Researcher: How can a small protein grip a surface that mixes aromatic rings, short side chains and positively charged arginines? The target is a bacterial HicA family toxin from a type II toxin-antitoxin system, and the binder has 90 residues.

Target: MPWSQLPRISGREAIGSLERLGFRIDRQNGSHVFLERVRAVDQIDRCSVPRHDELALGTLAAGILRPANVTLEEFKDNL

Starting binder: DEKEEARENLENFYEEQLEKLEAEDEDDLEDVFFDIAHKFLDKLPEEADNETVSYIFKEAFRPDFTREEYEEMIKELYENVLEEILKELQ

Here is the predicted structure of the unmutated complex.
Amino acid sequence: MPWSQLPRISGREAIGSLERLGFRIDRQNGSHVFLERVRAVDQIDRCSVPRHDELALGTLAAGILRPANVTLEEFKDNL
Amino acid sequence: DEKEEARENLENFYEEQLEKLEAEDEDDLEDVFFDIAHKFLDKLPEEADNETVSYIFKEAFRPDFTREEYEEMIKELYENVLEEILKELQ
């Protein structure tokens, strides 16, 4: 995933794109929002999005998109 | 030396995060782990190889991890992030 193509966005903006991709908020606390997307009976995507005004690119790429099985293209298409 | 300073700084940070995890109740371990894990990911250099750290994040959503297992995952995050930082410096 080329980091030069990653958007510099807030956690709120990332959550918006993830929701349009079928994720739903599972739970949240003051620091993080946890989301999940059920694709099939035994295929559940999960991620944790920090409540930051601008997400670090490593967090977006490695901590959110890659673990949740979300491509950069589909994520950006839904911003 | 930039490499030596970076190693010392990240090691000190790692030790501080382990102390945070050790101080928490068992009921809060998952939330504390993800807070710590995101802080390690914030330290990755741009374009770093992140396959291993992403796998750790993916696996951490499974229930029933012990404190020791969370500590092992944090250690793995630390080691991989350090490796990438040192690669960037030379």
């Amino acid at each position: 995933m080329p980091w030069s193509q990653l958007p510099r966005i807030s956690g709120r903006e990332a959550i918006g794109s993830l929701e349009r991709l079928g994720f739903r908020i599972d739970r949240q606390n003051g620091s993080h929002v946890f989301l999940e997307r059920v694709r099939a009976v035994d295929q559940i995507d999960r991620c944790s999005v920090p409540r930051h005004d601008e997400l670090a690119l490593g967090t977006l790429a490695a901590g959110i998109l890659r673990p949740a099985n979300v491509t950069l293209e589909e994520f950006k298409d839904n911003l | 030396d930039e490499k030596e300073e970076a190693r010392e700084n990240l090691e000190n940070f790692y030790e501080e995060q382990l102390e945070k995890l050790e101080a928490e109740d068992e009921d809060d371990l998952e939330d504390v782990f993800f807070d710590i894990a995101h802080k390690f990911l914030d330290k990755l250099p741009e374009e770093a190889d992140n396959e291993t750290v992403s796998y750790i994040f993916k696996e951490a959503f499974r229930p029933d991890f012990t404190r020791e297992e969370y500590e092992e995952m944090i250690k793995e995050l630390y080691e991989n992030v350090l490796e990438e930082i040192l690669k960037e410096l030379q």

Modeller: It has to cover the nonpolar patches while leaving polar groups with partners or water. Here, binder helix 2 lies across the target's strands and a helix, a loop reaches target W3, and helix 3 runs past target R66 and P67. Every structure and outcome we discuss is computed, with no lab measurement behind it.

Researcher: Is H38->F, in binder helix 2, an upgrade?

Modeller: Yes, a predicted upgrade, and it becomes the current lead. Histidine rests on target P50 and T59. Phenylalanine keeps both and adds H32, S48, G63 and I64, suggesting that a nonpolar ring suits this spot between strand and helix. Binder E47 loses its hold on target W3.

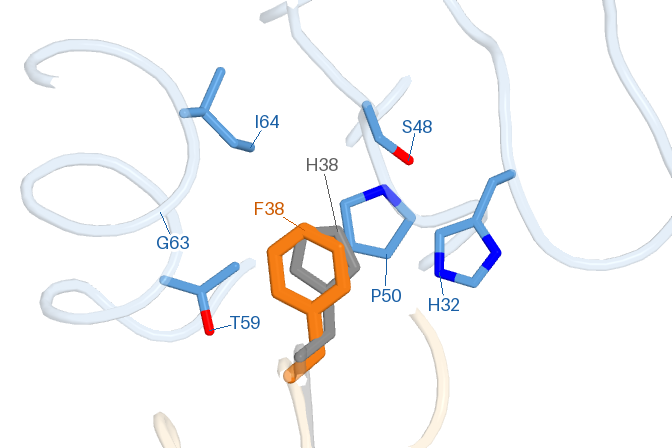
H38->F, with the old side chain gray, the new one orange, and target H32, S48, P50, T59, G63 and I64 blue. These views use one predicted model apiece and draw its polar contacts as dashes; the text follows the consensus of the predictions, so the two can differ.

Researcher: If F38->L and the loop swap E47->N were the only differences, would binding stay the same?

Modeller: No, predicted binding drops sharply, and the model cannot place the binder reliably. E47 has no stable contact to lose, so I suspect the missing ring, but the pair doesn't isolate it.

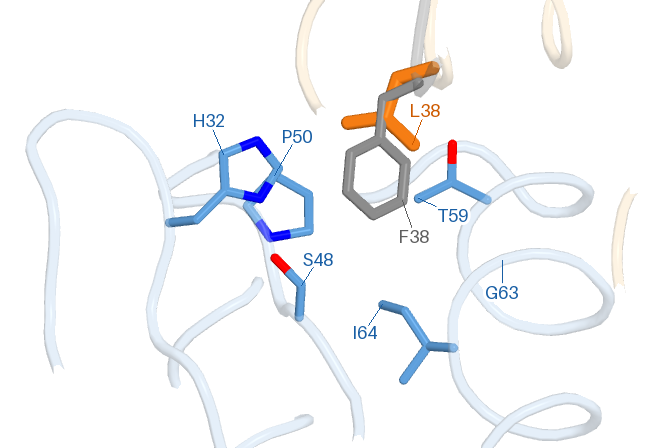
F38->L beside target H32, S48, P50, T59, G63 and I64.

Researcher: Would a variant with E46->R, in that loop, beat the current lead?

Modeller: Probably not; it is predicted to fall short. Glutamate lies against target W3, whereas arginine meets L57 and approaches R8, where like charges may repel. Binder D49 gains a salt bridge to target R66, but N50 loses its hydrogen bond there.

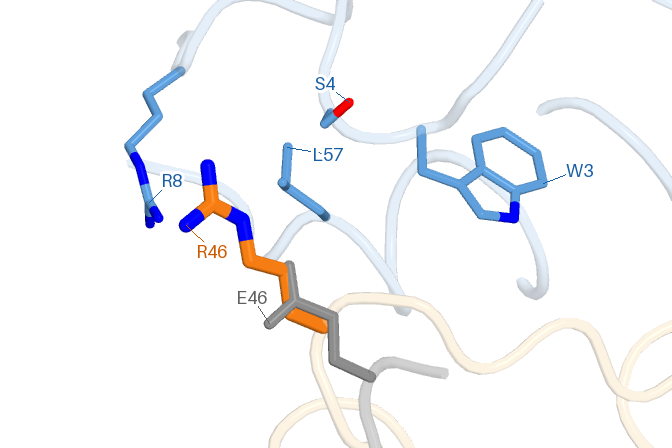
E46->R near target W3, S4, R8 and L57.

Researcher: Do F34->S and F38->I together improve binding, or are they a liability?

Modeller: They're a large predicted liability, leaving no trustworthy bound arrangement. Binder F34 normally covers the target's own F34 and S48. Removing both helix 2 rings probably strips away too much packing, though I can't divide the blame.

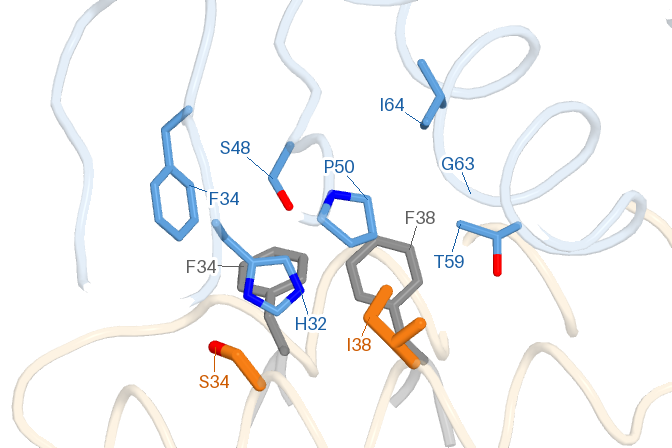
F34->S and F38->I beside target H32, F34, S48, P50 and T59.

Researcher: D31->H, in helix 2, would impair recognition. True?

Modeller: True, severely, in the prediction; the docking becomes uncertain. Aspartate forms a salt bridge with target R27 and a hydrogen bond with N29. Histidine is bulkier and lacks the negative charge, so it plausibly fits this polar edge poorly.

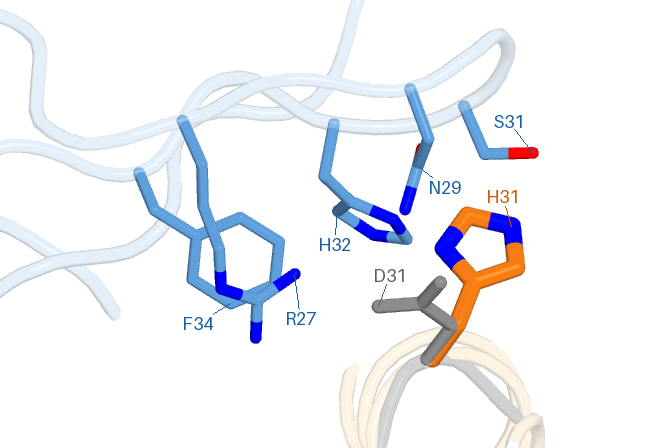
D31->H laid onto the earlier design's pose, near target R27, N29, S31, H32 and F34.

Researcher: Is E47->D with N50->I an upgrade?

Modeller: Yes, a large predicted upgrade, and both enter the current lead. In helix 3, asparagine touches target A62 and hydrogen-bonds to R66, while isoleucine nestles against W3, A61, A62 and R66. Neither acid at 47 holds a consistent contact, so nonpolar packing is the likelier explanation, though neither swap is tested alone. Binder D31 also trades target R27 for a hydrogen bond to H32.

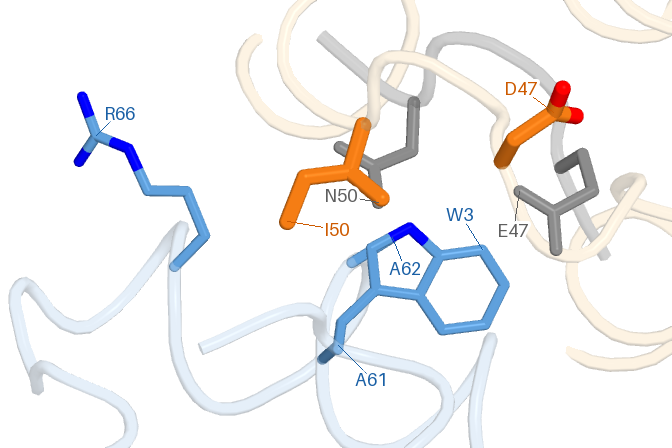
E47->D and N50->I with target W3, A61, A62 and R66.

Researcher: With only F57->Y, in helix 3, would binding hold steady?

Modeller: No, it is expected to fall steeply. Both rings sit on target G63 and P67, so the contacts don't explain it. Perhaps the added hydroxyl lacks room or a partner.

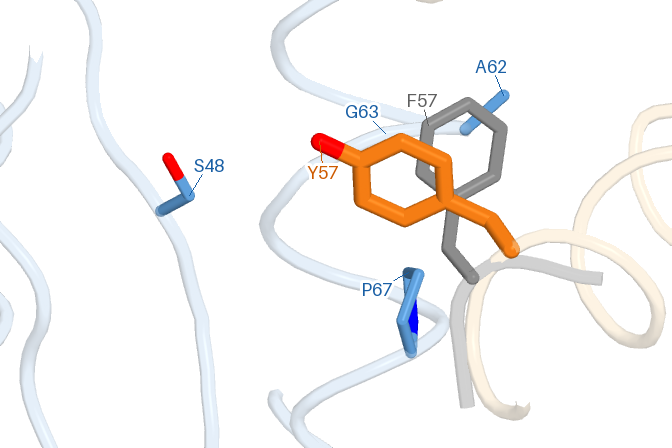
F57->Y near target S48, A62, G63 and P67.

Researcher: Would a variant with E30->L and E46->Y outdo the current lead?

Modeller: Probably not; the prediction puts it far behind. In helix 2, leucine keeps E30's contact with target F34 but gives up its salt bridge to R27 and hydrogen bond to N29. Binder D31 switches from H32 back to R27. Position 46 touches target S4 either way, which points toward the lost polar bonds without clearing the tyrosine.

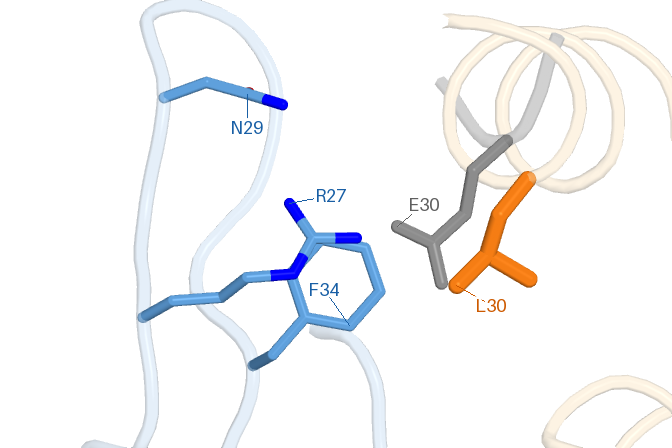
E30->L beside target R27, N29 and F34.

Researcher: Does V53->W, in helix 3, help or hurt?

Modeller: It's predicted to hurt badly. Either residue only grazes target A62, but binder A48 and S54 lose their hydrogen bonds to target W3 and A62 respectively. The bulky ring may displace its neighbours without adding useful contact.

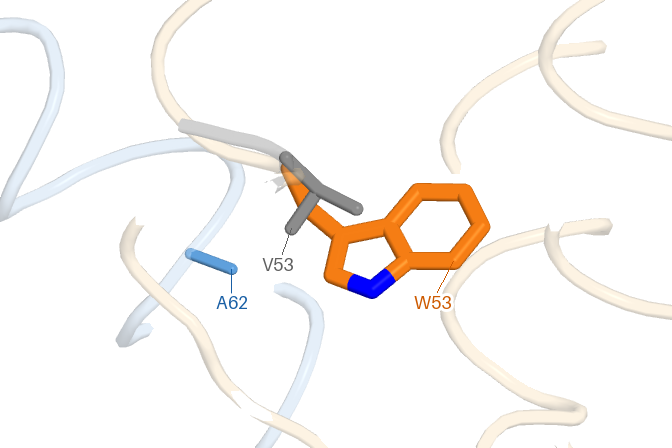
V53->W near target A62.

Researcher: F38->Q would impair recognition. True?

Modeller: True, and greatly, by the prediction. Glutamine hydrogen-bonds to target H32 and keeps P50 and T59, but loses S48 and G63. Binder I50 also leaves target R66. One new polar bond apparently cannot replace the ring's coverage.

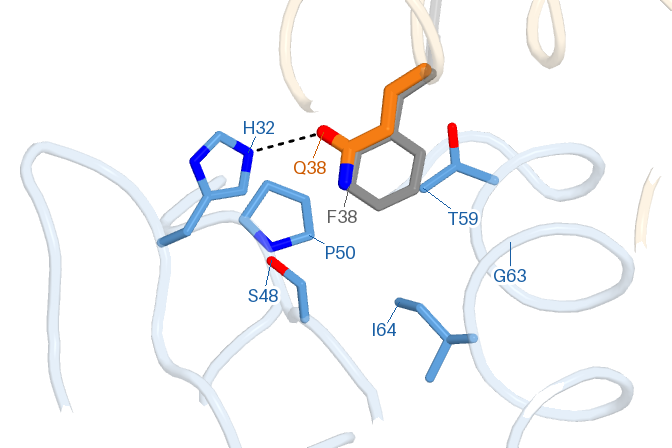
F38->Q among target H32, S48, P50, T59, G63 and I64.

Researcher: Is D35->A, in helix 2, an upgrade?

Modeller: No, a large predicted downgrade. Aspartate accepts a hydrogen bond from target H32, whereas alanine merely brushes it. That bond likely helps position the helix.

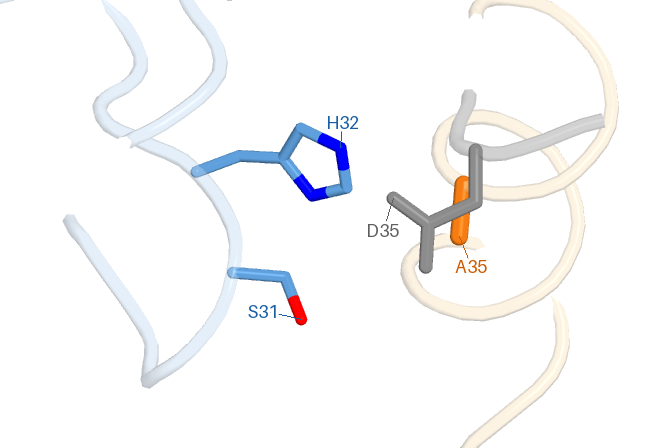
D35->A beside target S31 and H32.

Researcher: If F38->M were the only change, would binding remain the same?

Modeller: No, modelled binding decreases greatly. Methionine retains target H32, P50 and T59 but misses S48 and G63, and binder I50 and E51 slip off target R66. Being nonpolar seems insufficient without the ring's flat shape.

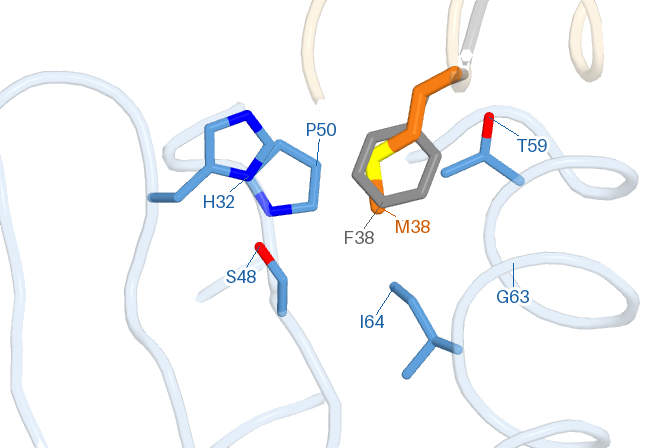
F38->M among target H32, S48, P50, T59, G63 and I64.

Researcher: Would an F38->W variant beat the current lead?

Modeller: Probably not; it is expected to fall far short. Tryptophan touches target P50, T59 and I64, but loses H32, S48, G63 and the backbone's hydrogen bond to T59. The double ring may be too large to settle the same way.

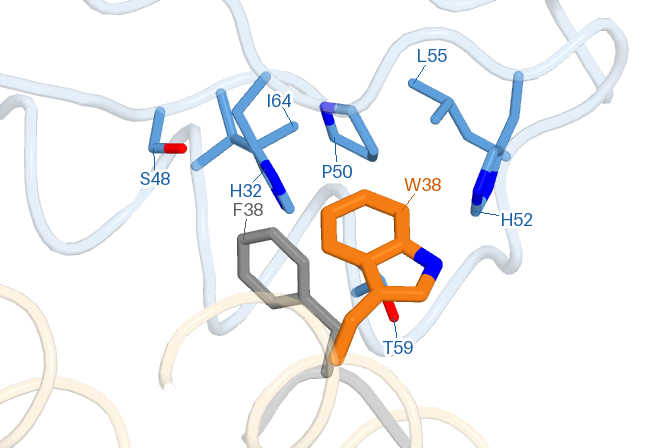
F38->W near target H32, S48, P50, H52, L55, T59 and I64.

Researcher: Is F38->E an improvement or a liability?

Modeller: A predicted liability. Like glutamine, it bonds to target H32 and keeps P50 and T59 while losing S48 and G63, again suggesting poorer coverage. The backbone bond to T59 goes too, so the contacts don't explain why the penalty is milder than glutamine's.

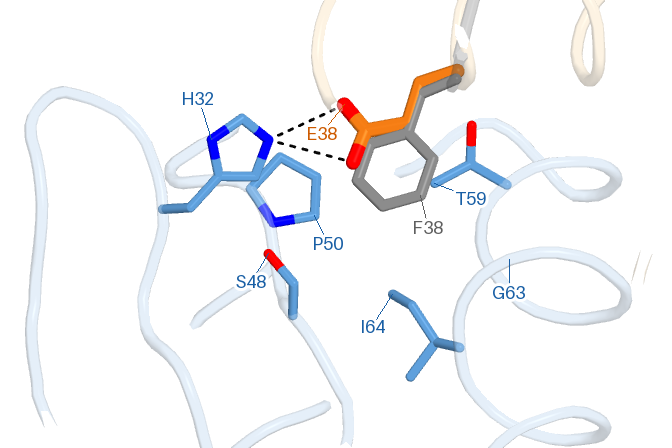
F38->E among target H32, S48, P50, T59, G63 and I64.

Researcher: L41->F with L44->R would impair recognition. True?

Modeller: True, drastically; the prediction yields no dependable complex. In helix 2, L41 presses on target G58, T59 and A62, while L44 in the loop skims W3 and A62. Crowding at 41, a charge at 44, or both could be responsible.

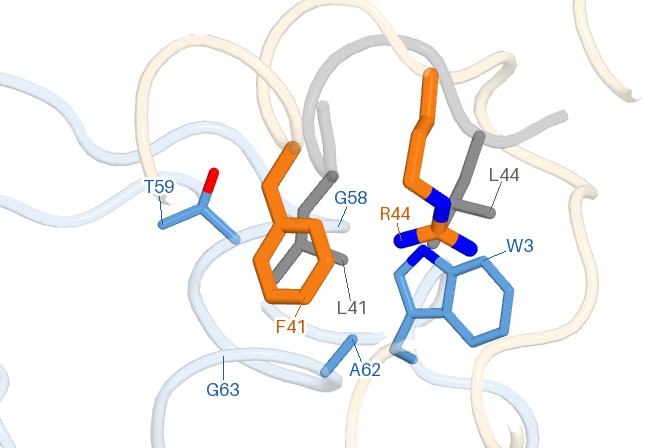
L41->F and L44->R near target W3, G58, T59, A62 and G63.

Researcher: Is L41->A an upgrade?

Modeller: Yes, a predicted upgrade, and it joins the current lead. Alanine only lightly touches target G58, T59 and A62, where leucine sits firmly, and binder F38 regains target I64. I infer that a smaller side chain lets the helices settle together better.

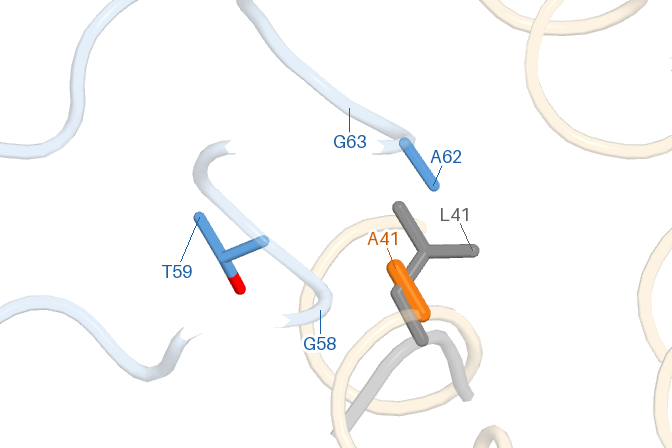
L41->A facing target G58, T59, A62 and G63.

Researcher: With F61->K alone, in helix 3, would binding be unchanged?

Modeller: No, it is predicted to decrease. Phenylalanine covers target F34, R46, C47 and S48. Lysine keeps R46 and C47 and bonds to R46's backbone, but leaves F34 and S48. That lost packing probably outweighs the new bonds, including one from binder D31 to target S31.

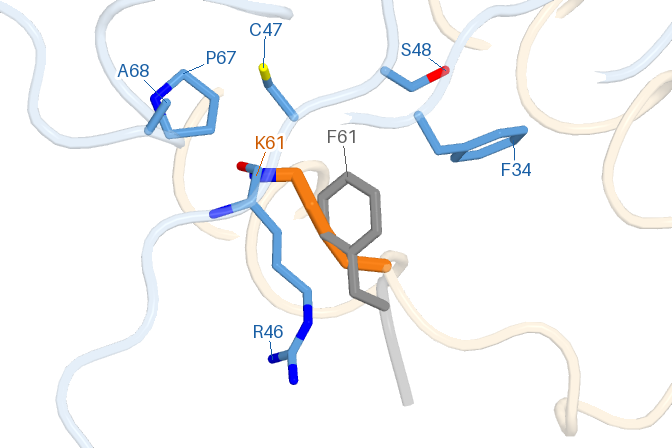
F61->K near target F34, R46, C47, S48, P67 and A68.

Researcher: Would an E83->K variant beat the current lead?

Modeller: Probably not; they're predicted to be about even, so the lead stays. Neither residue at this helix 4 position engages the target, which likely makes the charge reversal harmless.

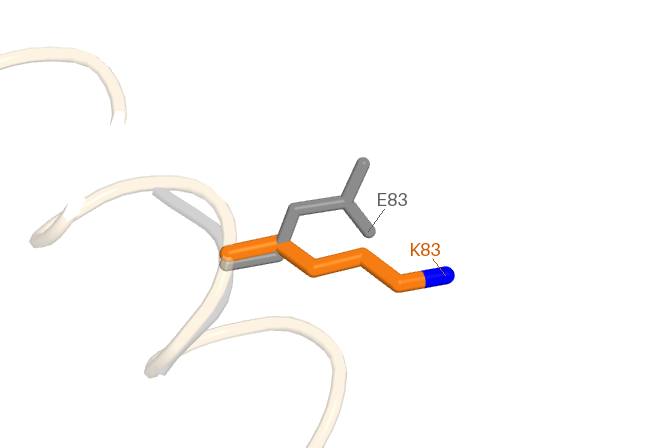
E83->K, with no target residue close enough to draw.

Researcher: Does E71->K improve binding, or is it a liability?

Modeller: Neither; it's roughly neutral in the prediction and isn't kept. This is also on helix 4, with no lasting target contact before or after.

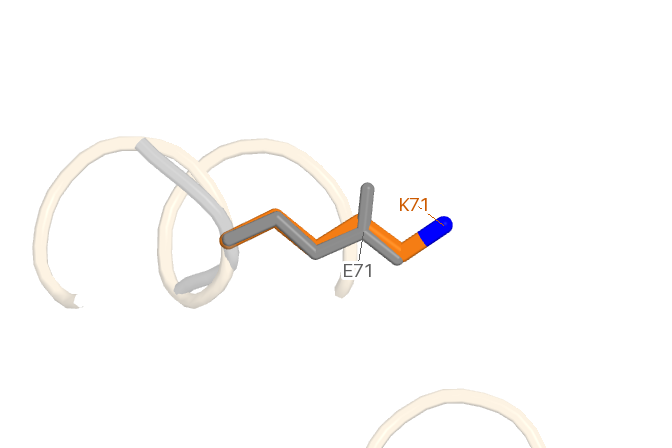
E71->K, with no target residue near enough to show.

Researcher: Which design comes out best overall?

Modeller: The one carrying H38->F, L41->A, E47->D and N50->I. Its predicted binding is far better than the start's, and its interface is modelled with confidence.

Best design: DEKEEARENLENFYEEQLEKLEAEDEDDLEDVFFDIAFKFADKLPEDADIETVSYIFKEAFRPDFTREEYEEMIKELYENVLEEILKELQ

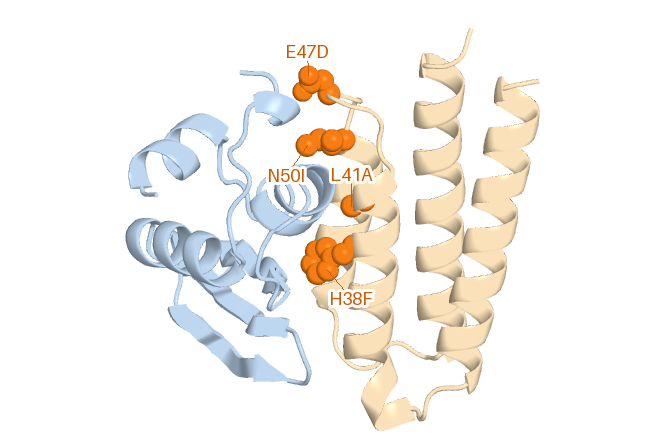
The whole final complex, with the target pale blue, the binder pale orange and side chains that differ from the start as orange spheres.

Researcher: So what does this target want from a binder?

Modeller: The predictions favor phenylalanine at binder 38, between target H32, P50 and the helix bearing T59 and G63, with a small residue nearby at 41. They also favor phenylalanine at 57 against target G63 and P67, and at 61 over the strands. Binder F34 covers those strands too, though it is never changed alone.

At the polar edge, they favor acids at binder 30, 31 and 35, facing target R27, N29 and H32. Near target W3, they favor I50 together with D47, which in the best design hydrogen-bonds to W3 and S4. Evidence for 30, 47 and 50 comes only from paired swaps.

They argue against replacing the ring at 38, adding a hydroxyl at 57 or bulk at 53, and putting a positive charge at 46 or 61.